# Shaping a nanobody against a DUF433 protein

Our target was a DUF433 domain-containing protein from Microbulbifer.

Target sequence: MEYQPYIEVDPQRRGGKACIKGTRIAVADILEMLGDGMSFSEIIDDYPDLNSTKIRAALSYAAAQQRKGRAA

Starting nanobody, numbered sequentially along the chain: QVQLVESGGGLVQVGGSLRLSCVVSGSTRSMYSAGWYRQAPGKRREMVADIKPLGDTNYAGSVKGRFTISRDNAKKTSYLQMNNVKPEDTGVYYCRLKDDSPYWGQGTQVTVSS

Here is the predicted structure of the unmutated complex.
Amino acid sequence: MEYQPYIEVDPQRRGGKACIKGTRIAVADILEMLGDGMSFSEIIDDYPDLNSTKIRAALSYAAAQQRKGRAA
Amino acid sequence: QVQLVESGGGLVQVGGSLRLSCVVSGSTRSMYSAGWYRQAPGKRREMVADIKPLGDTNYAGSVKGRFTISRDNAKKTSYLQMNNVKPEDTGVYYCRLKDDSPYWGQGTQVTVSS
Repeated sequence: MEYQPYIEVDPQRRGGKACIKGTRIAVADILEMLGDGMSFSEIIDDYPDLNSTKIRAALSYAAAQQRKGRAA
Repeated sequence: QVQLVESGGGLVQVGGSLRLSCVVSGSTRSMYSAGWYRQAPGKRREMVADIKPLGDTNYAGSVKGRFTISRDNAKKTSYLQMNNVKPEDTGVYYCRLKDDSPYWGQGTQVTVSS
């Protein structure tokens, strides 16, 4: 999906980590919650500034970043 | 099966401090939401503090600035640090997980004496 409307990088927020726009919730935070087995509904229940679209945008952003990286 | 065991309660003087613990067994998650509640005799159970998966905390107005919730996910333990305690803090304290546990433990009694 097109993640750009939902992702923001601000040098003054979270040390420049990619975050969900308008929040301090980093893409990495969302990945960690999903990796620990939390469902979308559990994450949204705890962080109601998120929704399914924003969580999917974080995943799309992470996938795009991973495609830019190279195995050393 | 998720189980919860509260401990650390007892008698504490007004203005004193006490640290409560809640040990969780049966959960497989490395991070989780936890909450502390209390019930005074003849009153309904009320929220005291909670902590979310990423460490955000929330407090009842009556305890804000005096109590601190924390956790150690490696030990599957939640803590409630009670400072500058007041007589109205007297009651049975319970912990709870938001994830999987509908269960209330036996609680731990806190009694604030003057």

The structures and binding outcomes here were all model predictions, and experiments might tell a different story.

## Around the target's Asp36, Asp46 and Tyr47

Following the first trial's binder mutations, Ser30 to Asn and Gly55 to Ile, predicted binding was far weaker. Ser30 had hydrogen-bonded to target Asp36, while Gly55 had only grazed target Tyr47. The variant had no reliable pose, and neither mutation could be blamed alone.

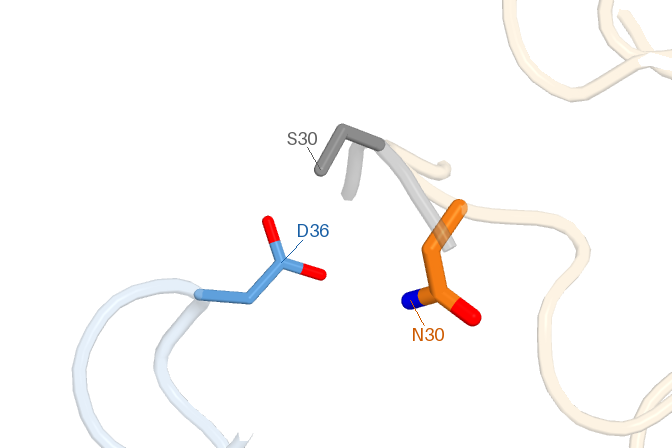
Ser30 to Asn on the earlier pose near target Asp36, with the old side chain gray, the new one orange and the target blue. These views use one predicted model apiece and draw its polar contacts as dashes; the description keeps to bonds found in a majority of the models.

If tested, Lys52 to Trp was expected to fall far behind the starting design. The lysine had hydrogen-bonded to the backbone of target Asp46 and rested against target Tyr47. No convincing complex emerged, perhaps because a broad, rigid ring could not follow the lysine's slender path.

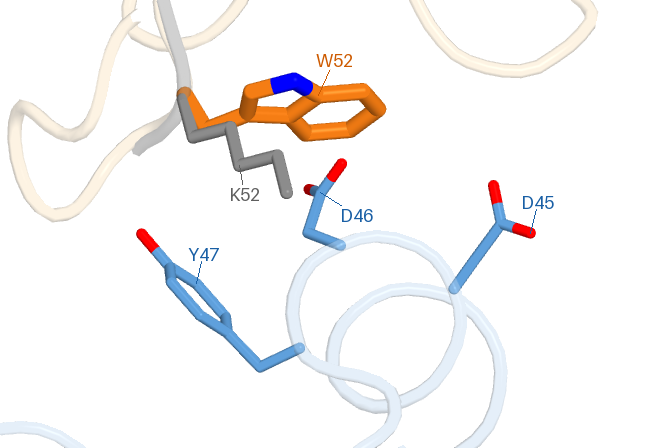
Lys52 to Trp on the earlier pose, with target Asp45, Asp46 and Tyr47.

Once Lys52 to Pro and Lys98 to Tyr were made, the modelled interaction was badly undermined. Both lysines had engaged target Asp46, Lys98 through a salt bridge. Removing both positive charges there plausibly explained why the pose became uncertain.

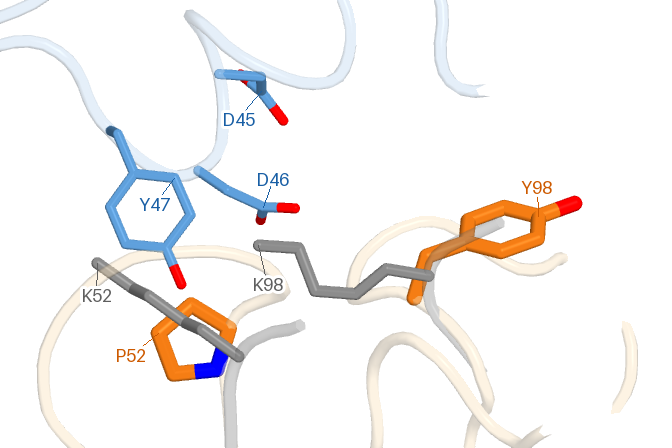
Lys52 to Pro and Lys98 to Tyr on the earlier pose, with target Asp45, Asp46 and Tyr47.

After Leu54 to Ala and Asp56 to Ser, the binder was predicted to bind much more weakly. Leu54 had nestled against target Asp29, Met33 and Tyr47, and Asp56 had hydrogen-bonded to that tyrosine. Shorter side chains may have left this patch uncovered, though no dependable structure showed it.

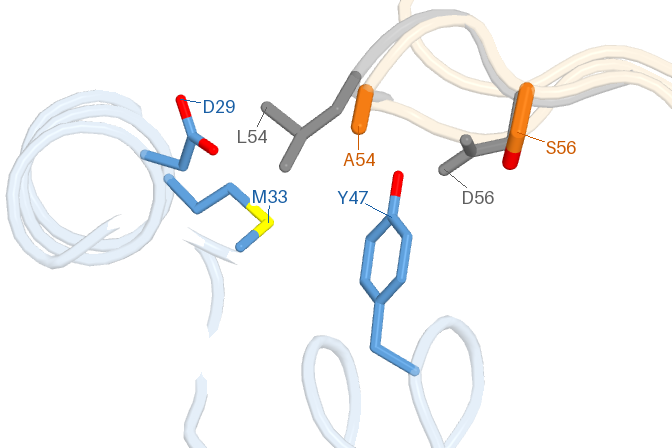
Leu54 to Ala and Asp56 to Ser on the earlier pose, with target Asp29, Met33 and Tyr47.

## The CDR1 loop

In a test, Arg29 to Tyr was expected to trail the starting design badly. The arginine had formed a salt bridge with target Glu42, lain against target Met38 and hydrogen-bonded to the backbone of target Gly37. Tyrosine offered bulk without charge, which may be why this binder could not be placed confidently.

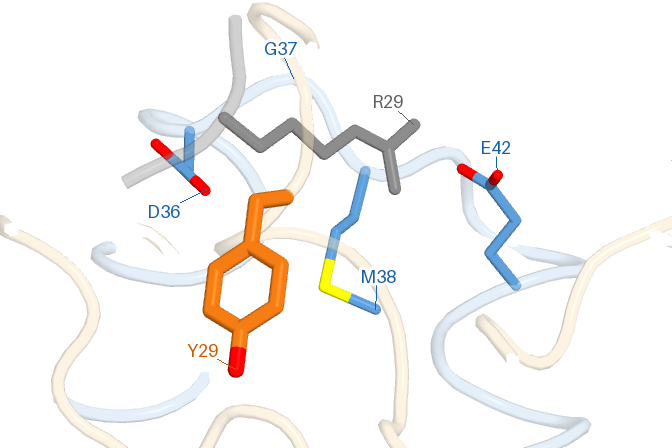
Arg29 to Tyr on the earlier pose, with target Gly37, Met38 and Glu42.

With Met31 to Tyr and Gly55 to Ala in place, the predicted interaction was roughly preserved. Tyr31 kept the methionine's contacts with target Glu32 and Asp36 and added a hydrogen bond to Glu32, while Ala55 still only brushed target Tyr47. Binder Ser30 lost a hydrogen bond to target Asp36, possibly cancelling the gain. The pair was not kept.

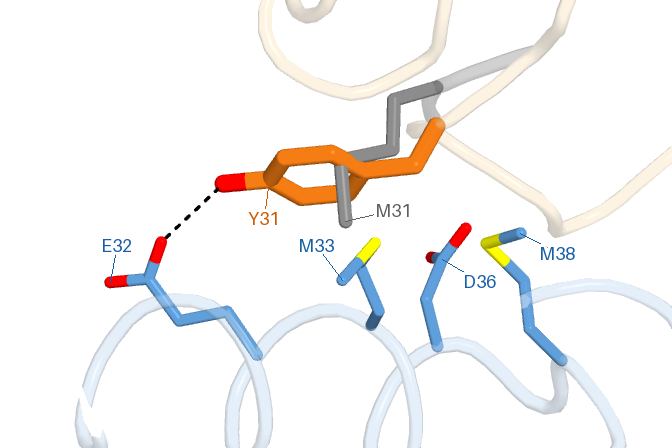
Met31 to Tyr, with target Glu32, Met33, Asp36 and Met38.

Following Arg29 to Thr and Met31 to Ile, computed binding was far weaker, with no trustworthy pose. Threonine could not supply the salt bridge to target Glu42, and branched isoleucine may also have fitted poorly beside target Glu32 and Asp36.

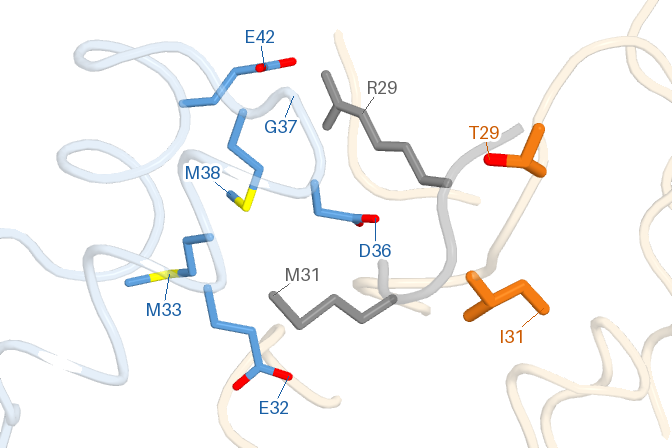
Arg29 to Thr and Met31 to Ile on the earlier pose, with target Glu32, Asp36 and Glu42.

Ser33 to Val with Leu54 to Phe, if tested, was expected to finish far behind the starting design. Valine lacked the hydroxyl that had bonded to target Asp46, and phenylalanine may have crowded target Met33 and Tyr47. An uncertain pose left both explanations open.

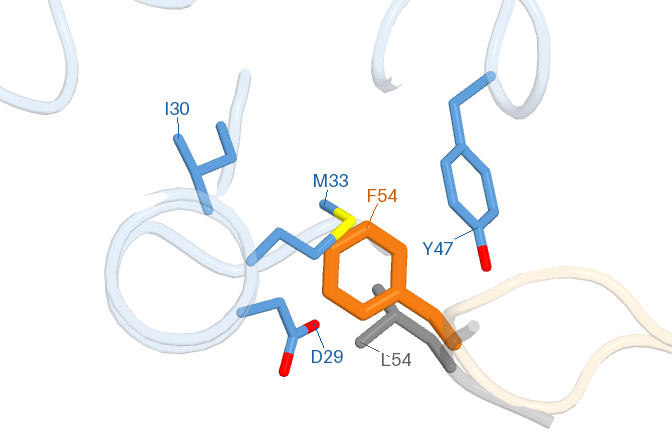
Leu54 to Phe on the earlier pose, with target Asp29, Met33 and Tyr47.

## CDR3 and the binder's Arg29

Once Asp100 to Gly was made, the predicted interaction was strengthened, and this became the best design so far. Neither residue touched the target steadily, so direct contacts did not explain the gain. Shedding a negative charge near an acidic surface may have helped, as may a more flexible loop.

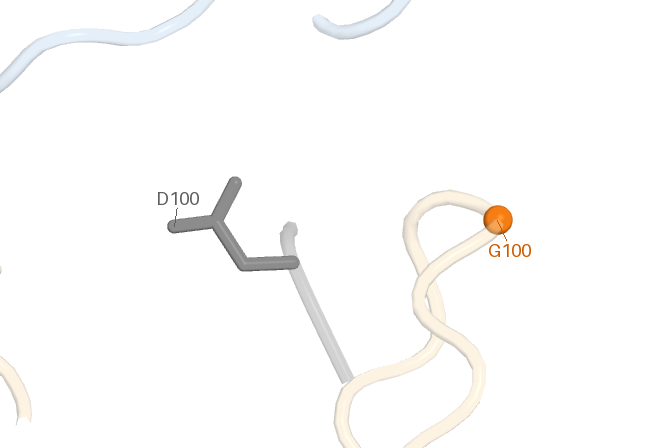
Asp100 to Gly, with the old binder laid onto the new pose and no target residue close enough to draw.

After Arg29 to Ser and Asp99 to Arg, modelled binding was weaker than in that Gly100 design. Arg99 formed a salt bridge with target Asp36, where Asp99 had merely skimmed target Glu42. But Ser29 held none of the arginine's contacts, and the pose changed. The new bridge apparently could not replace the old one.

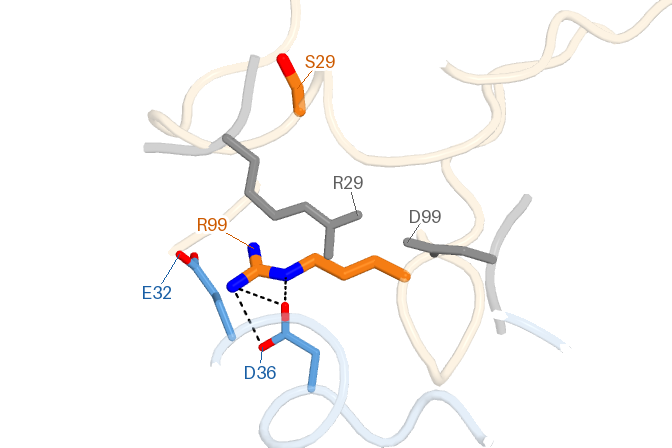
Arg29 to Ser and Asp99 to Arg near target Glu32 and Asp36, with the old binder laid onto the new pose.

Put to a test, Arg29 to Trp with Asp99 to Glu was expected to lag far behind the best design so far. No clear pose emerged. Asp99 had hardly met the target, so losing Arg29's bridge to target Glu42 seemed the likelier cause, although the mutations were not separated.

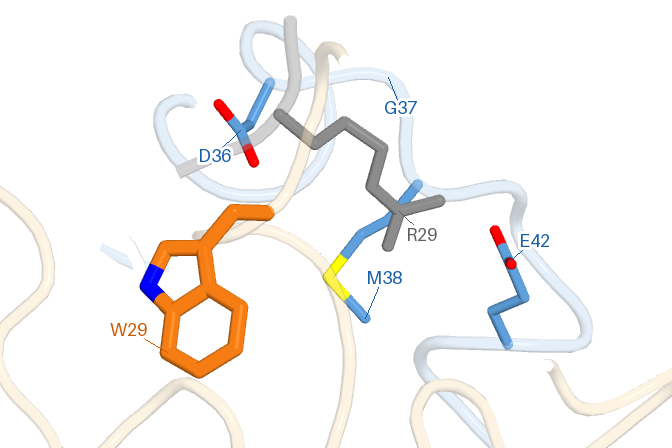
Arg29 to Trp on the earlier pose, with target Asp36, Met38 and Glu42.

## Around the target's Met33 and Tyr47

With Ser33 to Tyr and Leu54 to Phe made, the computed interaction was severely undermined and the pose doubtful. Aromatic rings may have been too bulky beside target Asp46 and in leucine's place against target Met33 and Tyr47. Again, Phe54 was not tried alone.

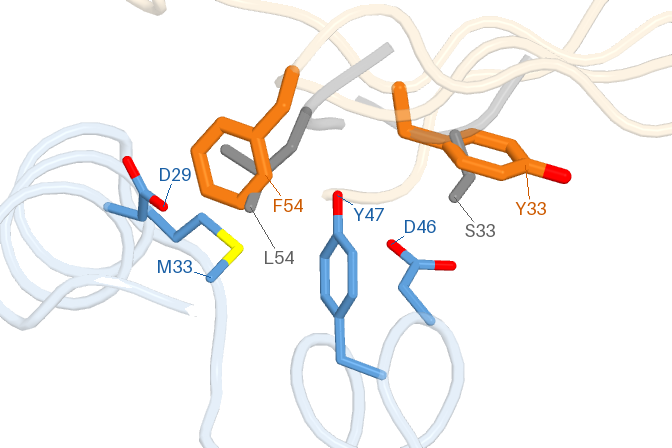
Ser33 to Tyr and Leu54 to Phe, with target Asp29, Met33, Asp46 and Tyr47.

Following Asp56 to Tyr, the binder was predicted to bind far more weakly. The new ring leaned on target Tyr47, which the aspartate by then only grazed. Binder Lys52 also traded its hydrogen bond to the backbone of target Asp46 for a salt bridge with that residue. These contacts did not readily explain so large a loss.

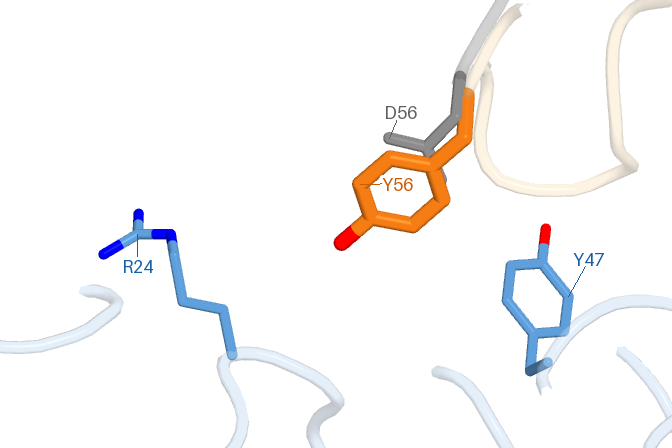
Asp56 to Tyr, with target Arg24 and Tyr47.

If tested, Thr28 to Ile with Met31 to Ser was expected to come out ahead of the best design so far, and both were carried forward. Position 28 made no lasting contact either way. Met31 had lain across target Glu32, Met33 and Asp36, whereas Ser31 hydrogen-bonded to Asp36 and touched target Met38.

The binder's Arg29 and Asp56 gained packing against target Gly37 and Tyr47, respectively, while its Ser30 lost the hydrogen bonds to target Asp36 and its Pro53 left target Met33. The interface seemed to have resettled, with neither mutation earning sole credit.

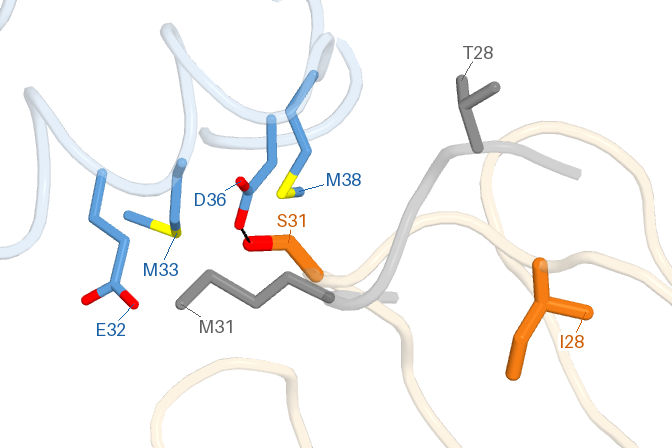
Thr28 to Ile and Met31 to Ser, with target Glu32, Met33, Asp36 and Met38.

Once Ser31 to Ile and Leu54 to Val were made, the predicted interaction was greatly weakened, leaving no credible pose. Isoleucine had no hydroxyl for target Asp36, and valine had less reach toward target Met33 and Tyr47. Either could have mattered.

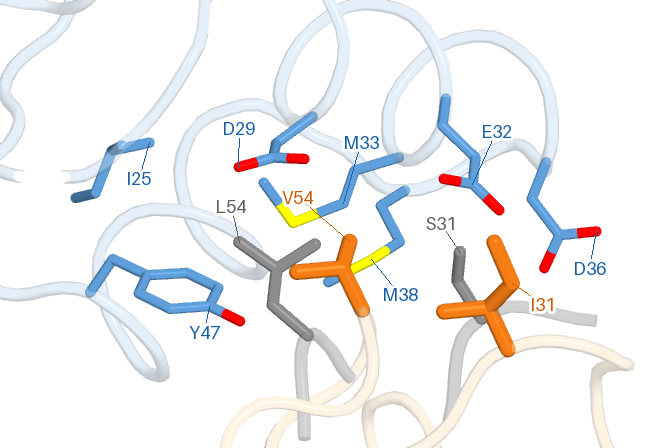
Ser31 to Ile and Leu54 to Val, with target Met33, Asp36, Met38 and Tyr47.

## The target's Asp46 and Asp36

After Lys52 to Arg, modelled binding was about as strong as before, so lysine stayed. Arginine kept the hydrogen bond to the backbone of target Asp46 and the packing against target Tyr47, suggesting that either long, positive side chain suited the site. Binder Lys98 regained its salt bridge to Asp46 without evident benefit.

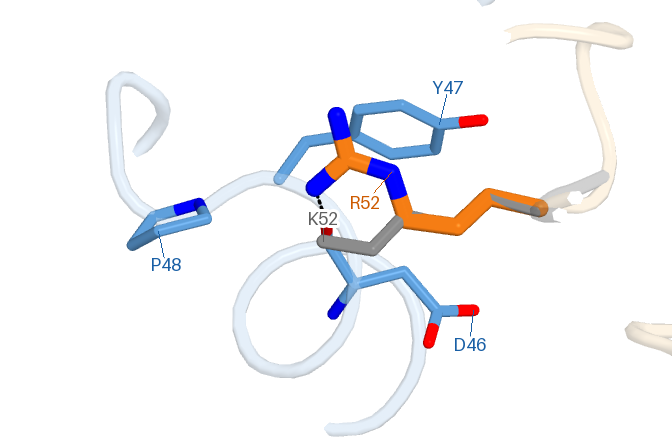
Lys52 to Arg, with target Asp46, Tyr47 and Pro48.

In a test, Ser30 to Arg with Ser33 to Arg was expected to beat the best design so far, and both were kept. By then Ser30 scarcely reached target Asp36, and Ser33 had no steady partner. Arg30 formed a salt bridge with target Asp36 and Arg33 another with target Asp46. Reach and positive charge probably helped, though each arginine's share was unknown.

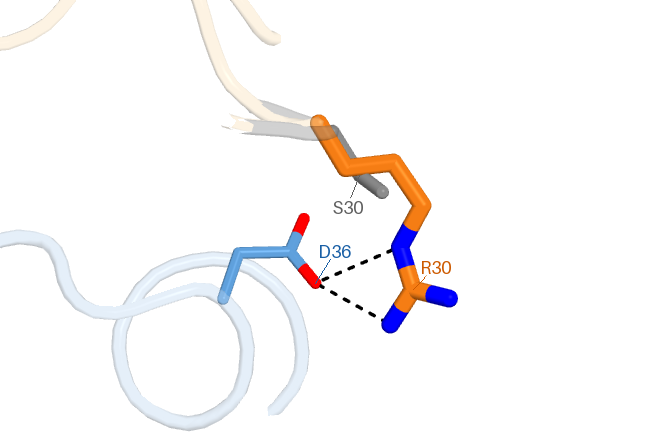
Ser30 to Arg, with target Asp36.

## The interface as a whole

That trial gave us the overall best design, predicted to bind far better than the start, with a confidently modelled interface. It carried Thr28 to Ile, Ser30 to Arg, Met31 to Ser, Ser33 to Arg and Asp100 to Gly.

Final sequence: QVQLVESGGGLVQVGGSLRLSCVVSGSIRRSYRAGWYRQAPGKRREMVADIKPLGDTNYAGSVKGRFTISRDNAKKTSYLQMNNVKPEDTGVYYCRLKDGSPYWGQGTQVTVSS

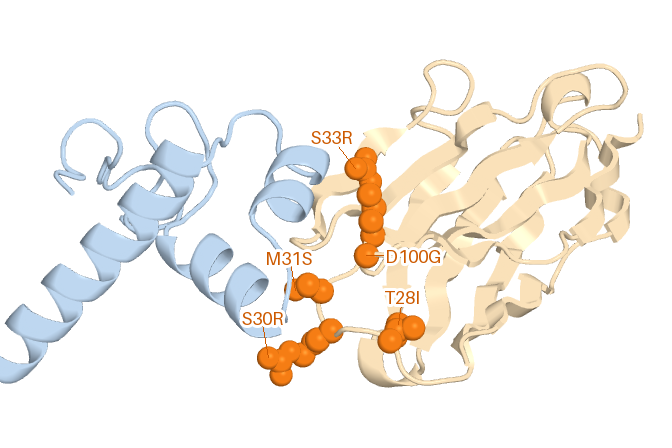
The final complex, with the target pale blue, the binder pale orange and side chains that differ from the start as orange spheres.

So what did this target want? The predictions favored long, positive side chains facing its acidic residues: binder Arg29 at target Glu42, Arg30 at target Asp36, and Arg33 at target Asp46, whose backbone accepted lysine or arginine from position 52. Small binder residues accompanied them, with Ser31 hydrogen-bonding to target Asp36 and, in the final model, the backbone of Gly100 to target Glu42.

They also favored keeping the CDR2 packing, with binder Pro53 against target Met38 and Tyr47, Leu54 against target Met33 and Tyr47, and Asp56 hydrogen-bonded to that tyrosine.

They argued against replacing Arg29 or putting large rings at binder positions 52 and 56. Resizing Leu54 or placing isoleucine at 31 also looked risky, though those mutations were only ever tried alongside others.